User: A lone histidine sits amid the mostly hydrophobic residues of this site on UPF0434 protein R2A130_2067, from Ahrensia sp. R2A130.

Target: MASPKEVAKKKKAVPSVGHSAHAMRGEAPSLSVKMLELLVCPRSHGSLVYDETAQELTCKRSLLAYPVRDGVPILLESEARAIED

Starting minibinder: SEIEELKELYNAIKEIREYVKNGDYEKARKLVEEVREKYGKSKSFIAFFIYYQVERGLEMFSGEKFIELLDNLLTMGEAYIEMLKSQ

Co-folded model of the target and the binder:
């Protein structure tokens, strides 16, 4: 049953015996409310709302959702998803 | 000092942008590495956040998209610094 996995580029062995509670995310910043007030949508210059569950920053003015990766917003229109209201 | 740190970072980003526009990708990569060493552990979350966008942008995008990323970062930084000065 050898099925061709798509691009499973994550062949890295996962050290699942975790003592590393902070190793993977200790350096990654978390988005605070104060930081969100400083970020603006690059398209509309409007405010962004952080959806921590979806890991996205949404702008209701432009109806775009920007991805957040590793705790860092990627504020590029080419990376954003259109949202339906 | 946080404002001065941000100004130094934005000057480096402007240089990176010029190298990319001139096709000097080796010099651009070298300067990004210097920025990482200086700001990759910055206690200013804003400075670290901006540097991280530059590093991720270099890995994920090239050409016009990378320049667009840098332009967006420079614009937000200028507005942020002006806001701090006006308070």
């Amino acid at each position: 049953m050898a099925s061709p996995k798509e691009v499973a580029k994550k062949k890295k062995a996962v050290p699942s015996v975790g003592h590393s509670a902070h190793a993977m995310r200790g350096e990654a910043p978390s988005l605070s409310v104060k930081m969100l007030e400083l970020l603006v949508c690059p398209r509309s210059h409007g405010s962004l709302v952080y959806d921590e569950t979806a890991q996205e920053l949404t702008c209701k003015r432009s109806l775009l959702a920007y991805p957040v990766r590793d705790g860092v917003p990627i504020l590029l229109e080419s990376e954003a998803r259109a949202i339906e209201d | 000092s946080e404002i001065e740190e941000l100004k130094e970072l934005y000057n480096a980003i402007k240089e990176i942008r010029e190298y990319v526009k001139n096709g000097d990708y080796e010099k651009a990569r070298k300067l990004v590495e210097e920025v990482r060493e200086k700001y990759g552990k910055s206690k200013s979350f804003i400075a670290f956040f901006i540097y991280y966008q530059v590093e991720r942008g270099l890995e994920m995008f090239s050409g016009e998209k990378f320049i667009e990323l840098l332009d967006n970062l420079l614009t937000m930084g200028e507005a942020y610094i002006e806001m701090l000065k006006s308070q």

What do the outcomes rest on?

Reply: All structures and binding effects here are predicted, not measured. Each mutant is built on and compared with the template, the best binder so far.

User: What about valine in place of binder Phe48 and tryptophan in place of Asn72?

Reply: Phe48 rests on target Pro29, while Asn72 grazes target Pro42, Leu75 and Leu76. The mutant underperforms in silico. Its pose is uncertain; tryptophan may crowd the interface.

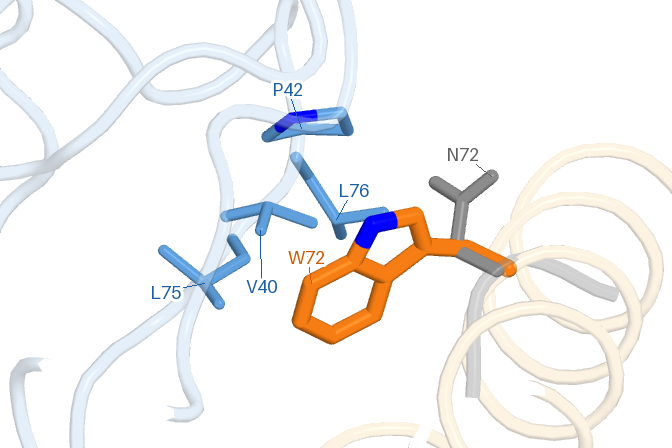
Tryptophan (orange) in place of Asn72 (gray), overlaid on the template pose near target Pro42, Leu75 and Leu76 (blue). In every panel, a dashed line is a polar contact in that particular model; a bond that most other predictions lack is treated as absent in the text.

User: Tyrosine in place of Phe49, serine in place of Lys65?

Reply: Phe49 contacts target Leu39 and Pro73; Lys65 brushes target Ser78. The pair is computed to be unfavorable. No reliable pose emerges, but a hydroxyl may suit that nonpolar patch poorly.

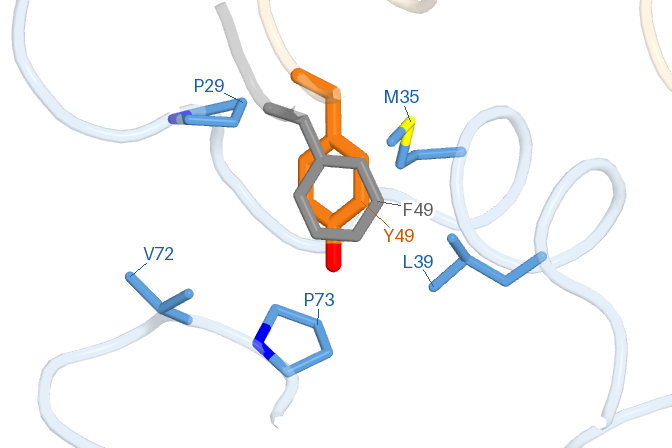
Tyrosine in place of Phe49, near target Leu39 and Pro73.

User: Serine in place of Thr75, arginine in place of Met83?

Reply: Neither original touches the target steadily. This mutant outperforms in silico and becomes the template. Arg83 hydrogen-bonds to target Glu37's backbone and Phe49 gains target Leu38, either of which could help.

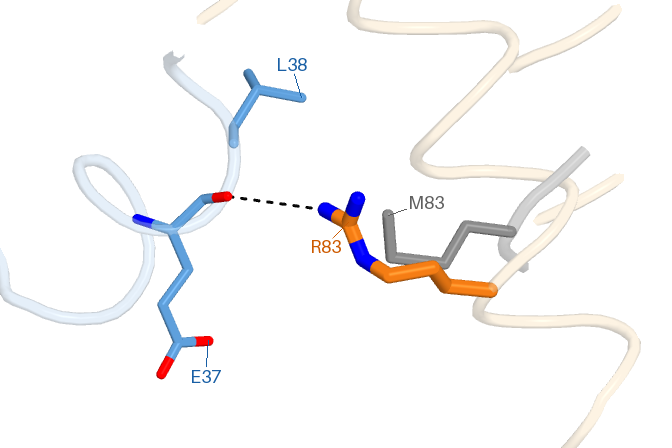
Arginine in place of Met83, near target Glu37 and Leu38.

User: Glutamate in place of Phe61, proline in place of Met76?

Reply: Phe61 covers target Ile74, Leu76 and Glu79, and Met76 meets target Leu39, Val40 and Leu75. The result is computed to be strongly unfavorable. Placement is unresolved; proline probably disrupts the fourth helix, and glutamate suits hydrophobic neighbors badly.

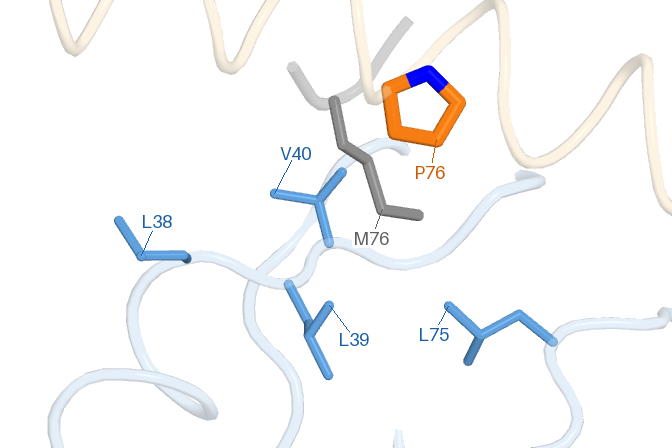
Proline in place of Met76, near target Leu39, Val40 and Leu75.

User: Isoleucine in place of Lys65, glutamine in place of Arg83?

Reply: Lys65 now forms a salt bridge with target Glu79, and Arg83 bonds to target Glu37's backbone. The mutant underperforms in silico. It has no dependable pose, perhaps because two positive charges facing acidic residues disappear.

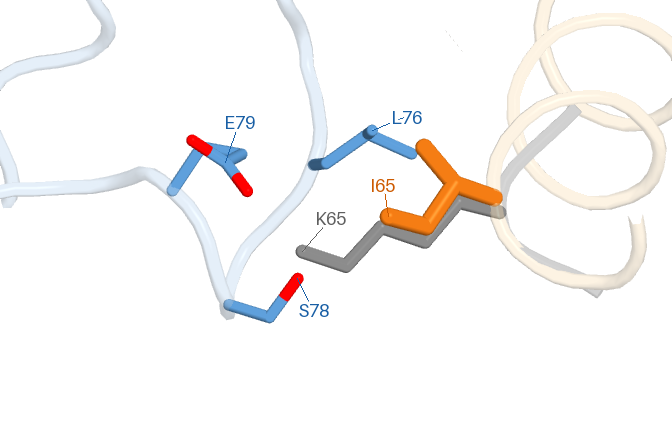
Isoleucine in place of Lys65, overlaid near target Leu76 and Glu79.

User: Arginine in place of Glu68, leucine in place of Arg83?

Reply: Glu68 lies against target Leu76, and Arg83 reaches target Glu37. Together the substitutions are computed to be unfavorable. With the pose uncertain, contacts offer no explanation.

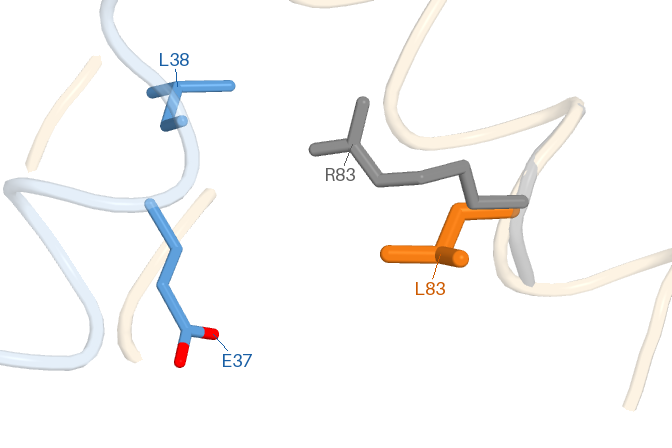
Leucine in place of Arg83, overlaid near target Glu37 and Leu38.

User: Isoleucine in place of Phe49, asparagine in place of Phe61?

Reply: Phe49 spans target Leu31, Met35, Leu38, Leu39 and Pro73; Phe61 covers target Ile74, Leu76 and Glu79. This combination underperforms in silico. Its docking is doubtful, plausibly because two broad rings are gone.

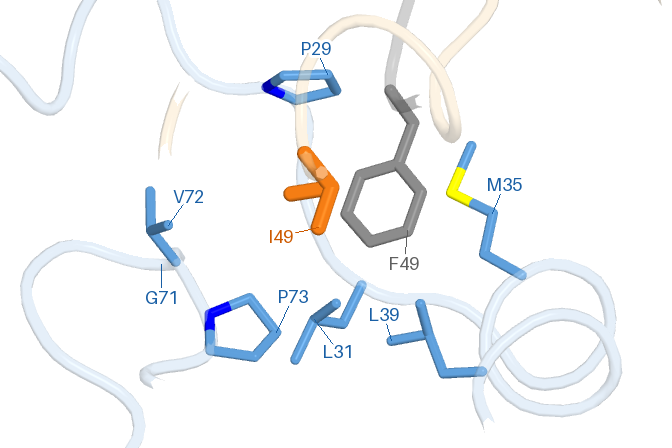
Isoleucine in place of Phe49, near target Met35, Leu39 and Pro73.

User: Phenylalanine in place of both Gln53 and Lys65?

Reply: Gln53 leans on target Val72, and Lys65 pairs with target Glu79. The mutant underperforms badly in silico. No trustworthy pose results; the rings may not fit where flexible polar chains do.

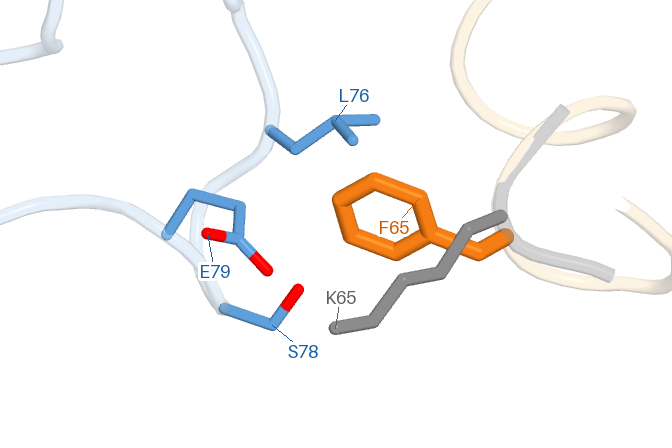
Phenylalanine in place of Lys65, overlaid near target Leu76 and Glu79.

User: Leucine in place of Met76, methionine in place of Arg83?

Reply: Met76 nestles against target Leu39, Val40 and Leu75, while Arg83 bonds to target Glu37. The change is computed to be unfavorable. The arrangement is unclear, though branched leucine may fit less readily than methionine.

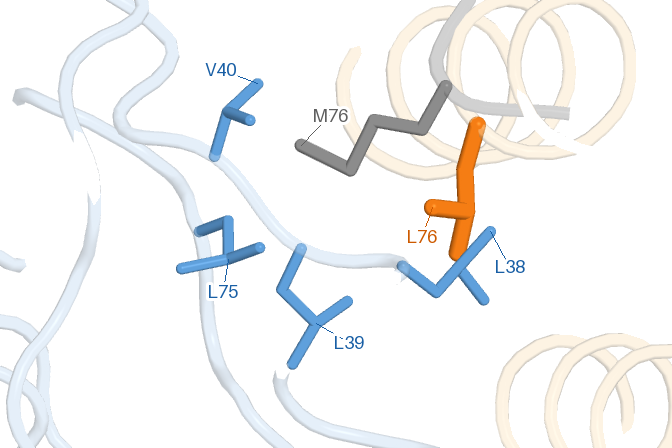
Leucine in place of Met76, overlaid near target Leu39, Val40 and Leu75.

User: Phenylalanine in place of Tyr52, aspartate in place of Gly63?

Reply: Tyr52 touches target Ala28, Pro29 and Val72; Gly63 has no lasting contact. The mutant greatly outperforms in silico and is the new template. The binder shifts: Phe52 keeps target Val72, Asp63 forms a salt bridge with target Lys12, and Gln53 bonds to target Pro73's backbone. Phe49 trades target Met35 and Leu38 for Leu75. Both the new charge pair and the reseating may contribute.

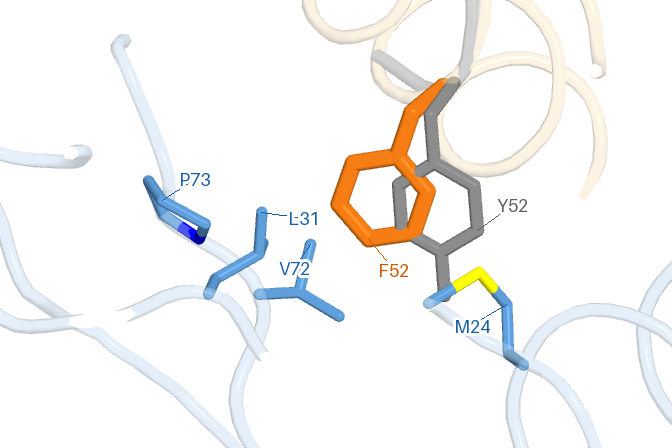
Phenylalanine in place of Tyr52, with the old binder overlaid, near target Met24 and Val72.

User: Valine in place of Tyr25, isoleucine in place of Gln53?

Reply: Tyr25 skims target Lys11, and Gln53 bonds to target Pro73's backbone. This one underperforms in silico. The pose moves, Val25 has no steady contact, and Ile53 merely rests on target Pro73, so the lost hydrogen bond is a likely cost.

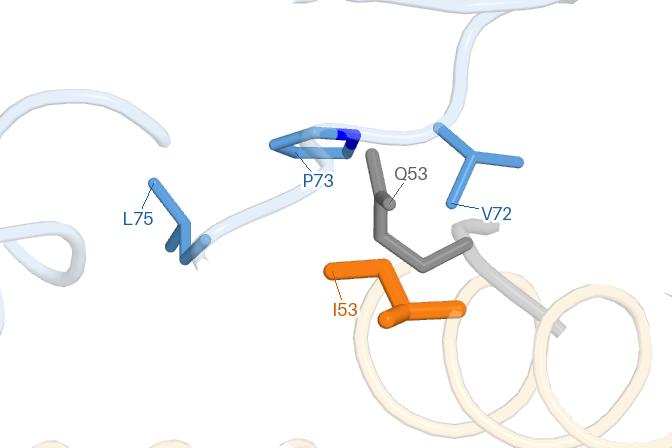
Isoleucine in place of Gln53, near target Val72, Pro73 and Leu75.

User: Alanine in place of Phe45, glutamate in place of Leu58?

Reply: Phe45 contacts target Leu31, Met35, Leu38 and Leu39; Leu58 meets target Lys12. The pair is computed to be highly unfavorable. Ala45 only grazes target Met35, Glu58 lacks a steady partner, and the displaced binder loses hydrogen bonds to target Pro42, His45 and Ser78. Either substitution could unseat it.

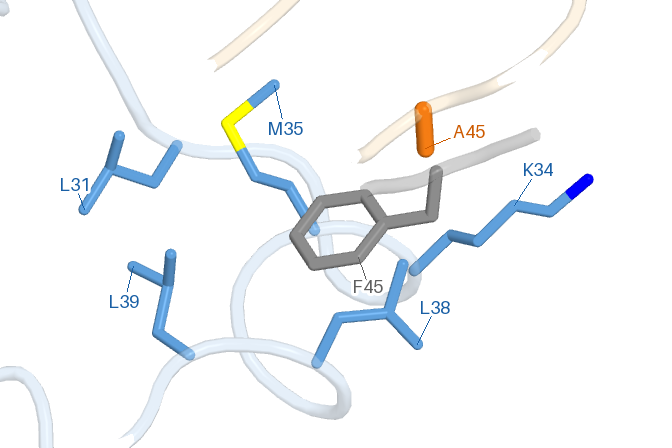
Alanine in place of Phe45, near target Met35, Leu38 and Leu39.

User: Isoleucine in place of Tyr25, serine in place of Asn72?

Reply: Tyr25 brushes target Lys11. Asn72 touches target Pro42 and hydrogen-bonds to target Glu77 and Leu75's backbone. The mutant outperforms in silico and takes over as template. Ile25 has no steady contact, while Ser72 keeps target Pro42 and Leu75. Binder Glu68 no longer sits close to target Glu77, possibly easing repulsion.

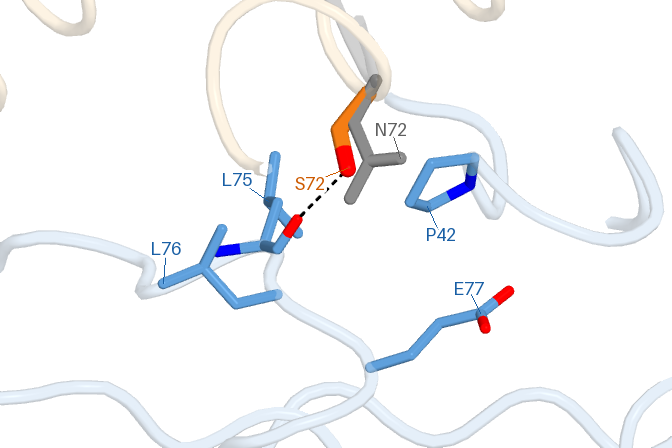
Serine in place of Asn72, near target Pro42, Leu75 and Glu77.

User: Valine in place of Phe61, isoleucine in place of Arg83?

Reply: Phe61 lies on target Ile74 and Leu76; Arg83 now just skims target Leu38 and Val40. These substitutions are computed to be very unfavorable. The binder moves and neither newcomer holds a contact. Valine is probably too short.

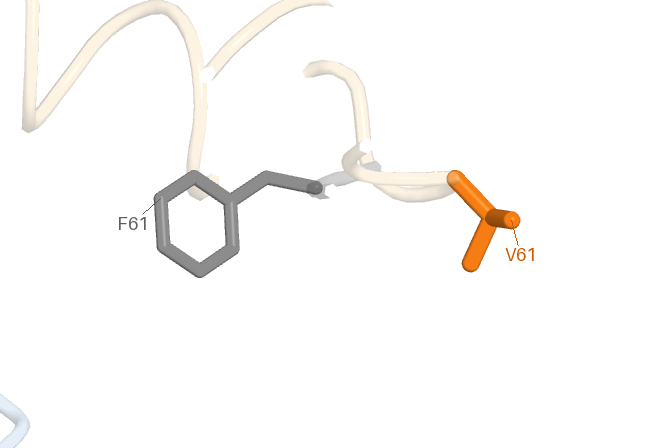
Valine in place of Phe61, with the old binder overlaid and no target residue close enough to draw.

User: Tyrosine in place of Phe61, leucine in place of Arg83?

Reply: Again, Phe61 covers target Ile74 and Leu76, and Arg83 grazes target Leu38 and Val40. The result is computed to be favorable and becomes the template. In an altered pose, Tyr61 and Lys65 both meet target Leu76, while Leu83 has no steady contact. Keeping a ring at binder position 61 seems important.

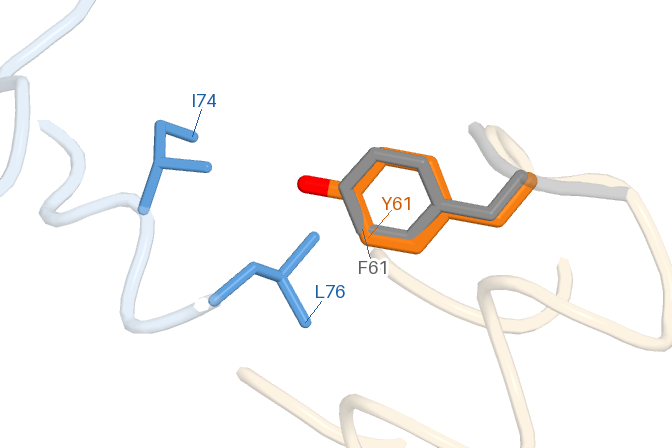
Tyrosine in place of Phe61, with the old binder overlaid, near target Ile74 and Leu76.

User: Lysine in place of Glu59, glycine in place of Ala79?

Reply: Glu59 has no regular partner; Ala79 sits against target His45. The mutant underperforms sharply in silico. Lys59 finds no partner either, Gly79 scarcely reaches target Val40 and His45, and Tyr80 loses its bonds to the target backbone as the pose shifts. Glycine may loosen the helix, or the charge reversal may hurt.

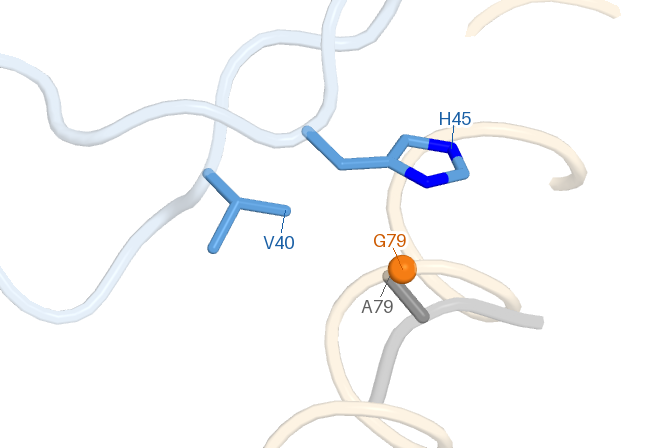
Glycine in place of Ala79, near target Val40 and His45.

User: Glycine in place of Ala79, with arginine in place of Leu83?

Reply: Ala79 touches target His45, and Leu83 nothing consistently. The mutant performs about the same in silico, so the template stays. The pose shifts and Tyr80's bonds vanish again, but Arg83 bonds to target Leu38's backbone and Glu82 to target His45, perhaps compensating.

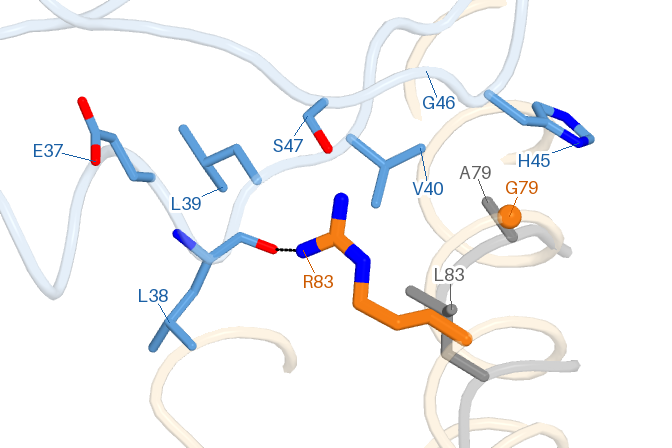
Arginine in place of Leu83 and glycine in place of Ala79, with the old binder overlaid, near target Leu38, Val40 and His45.

User: Leucine in place of Phe45, alanine in place of Tyr80?

Reply: Phe45 contacts target Met35 and Leu38. Tyr80 rests on target Val40 and hydrogen-bonds to the backbone there and at target Leu38. This pairing is computed to be unfavorable. The binder slides, Leu45 meets target Lys34, and Ala80 hardly touches target Leu38. Losing the tyrosine's bonds may be the cost.

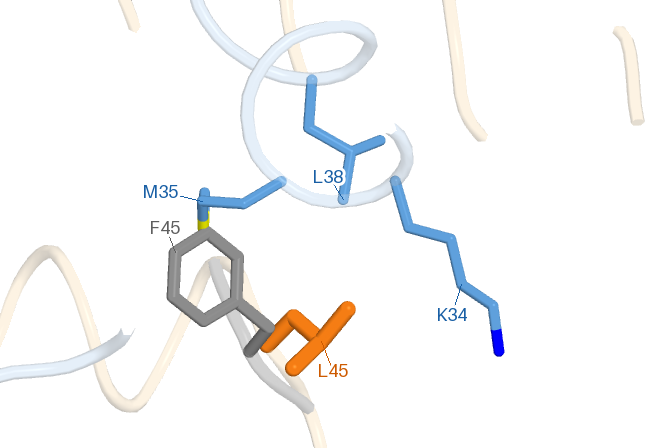
Leucine in place of Phe45, with the old binder overlaid, near target Lys34, Met35 and Leu38.

User: Alanine in place of Phe45, tryptophan in place of Phe48?

Reply: Phe45 lies on target Met35 and Leu38; Phe48 brushes target Met24. The change is computed to be roughly neutral and is not kept. After a shift, Ala45 and Phe49 contact target Met35, and Trp48 grazes it. Phe45 thus looks replaceable here, hinting that Glu58 contributes to the earlier large loss.

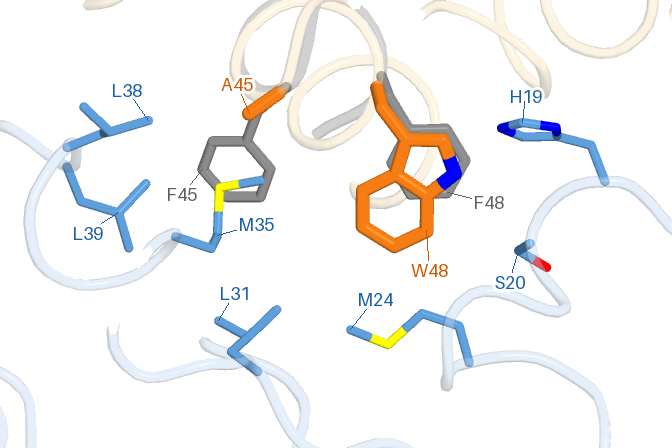
Alanine in place of Phe45 and tryptophan in place of Phe48, near target Met24, Met35 and Leu38.

User: Which design is best overall?

Reply: The template carrying Ile25, Phe52, Tyr61, Asp63, Ser72, Ser75 and Leu83. It far outperforms the start in silico, with a confidently predicted interface.

Final sequence: SEIEELKELYNAIKEIREYVKNGDIEKARKLVEEVREKYGKSKSFIAFFIYFQVERGLEMYSDEKFIELLDSLLSMGEAYIELLKSQ

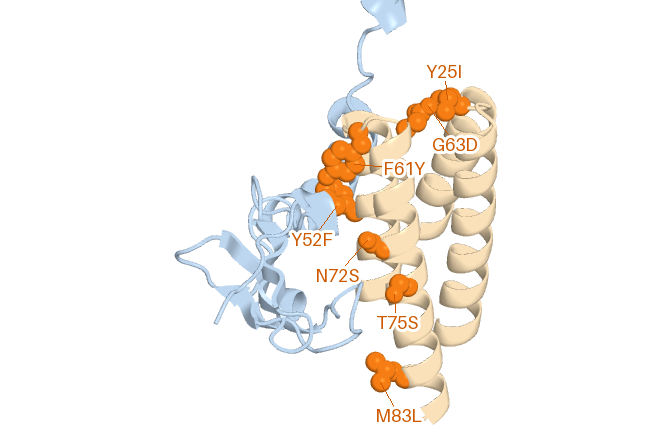
The final complex, target pale blue and binder pale orange, with side chains that differ from the start as orange spheres.

User: What does this target want from a binder?

Reply: Substitutions come in pairs, so individual preferences are inferred. The predictions favor a hydrophobic center: binder Phe49 on target Leu39, Pro73 and Leu75, Phe52 on target Met24 and Val72, an aromatic residue at 61 on target Leu76, and flexible Met76 across target Leu39, Val40, Pro42 and Leu75.

Around it, they favor polar side chains reaching the target's backbone: Gln53 to Pro73, Glu68 to Glu77 and Ser78, small Ser72 to Leu75, Ser75 to Pro42 and His45, and Tyr80 to Leu38 and Val40. Binder Lys65 complements target Glu79, and Asp63 may help through target Lys12. Binder positions 45 and 83 look more tolerant, depending on context.

The predictions argue against losing the ring at binder position 61, replacing Phe49 or Met76, putting hydrophobic residues at 53 or 65, adding bulk at 72, and placing proline in the fourth helix.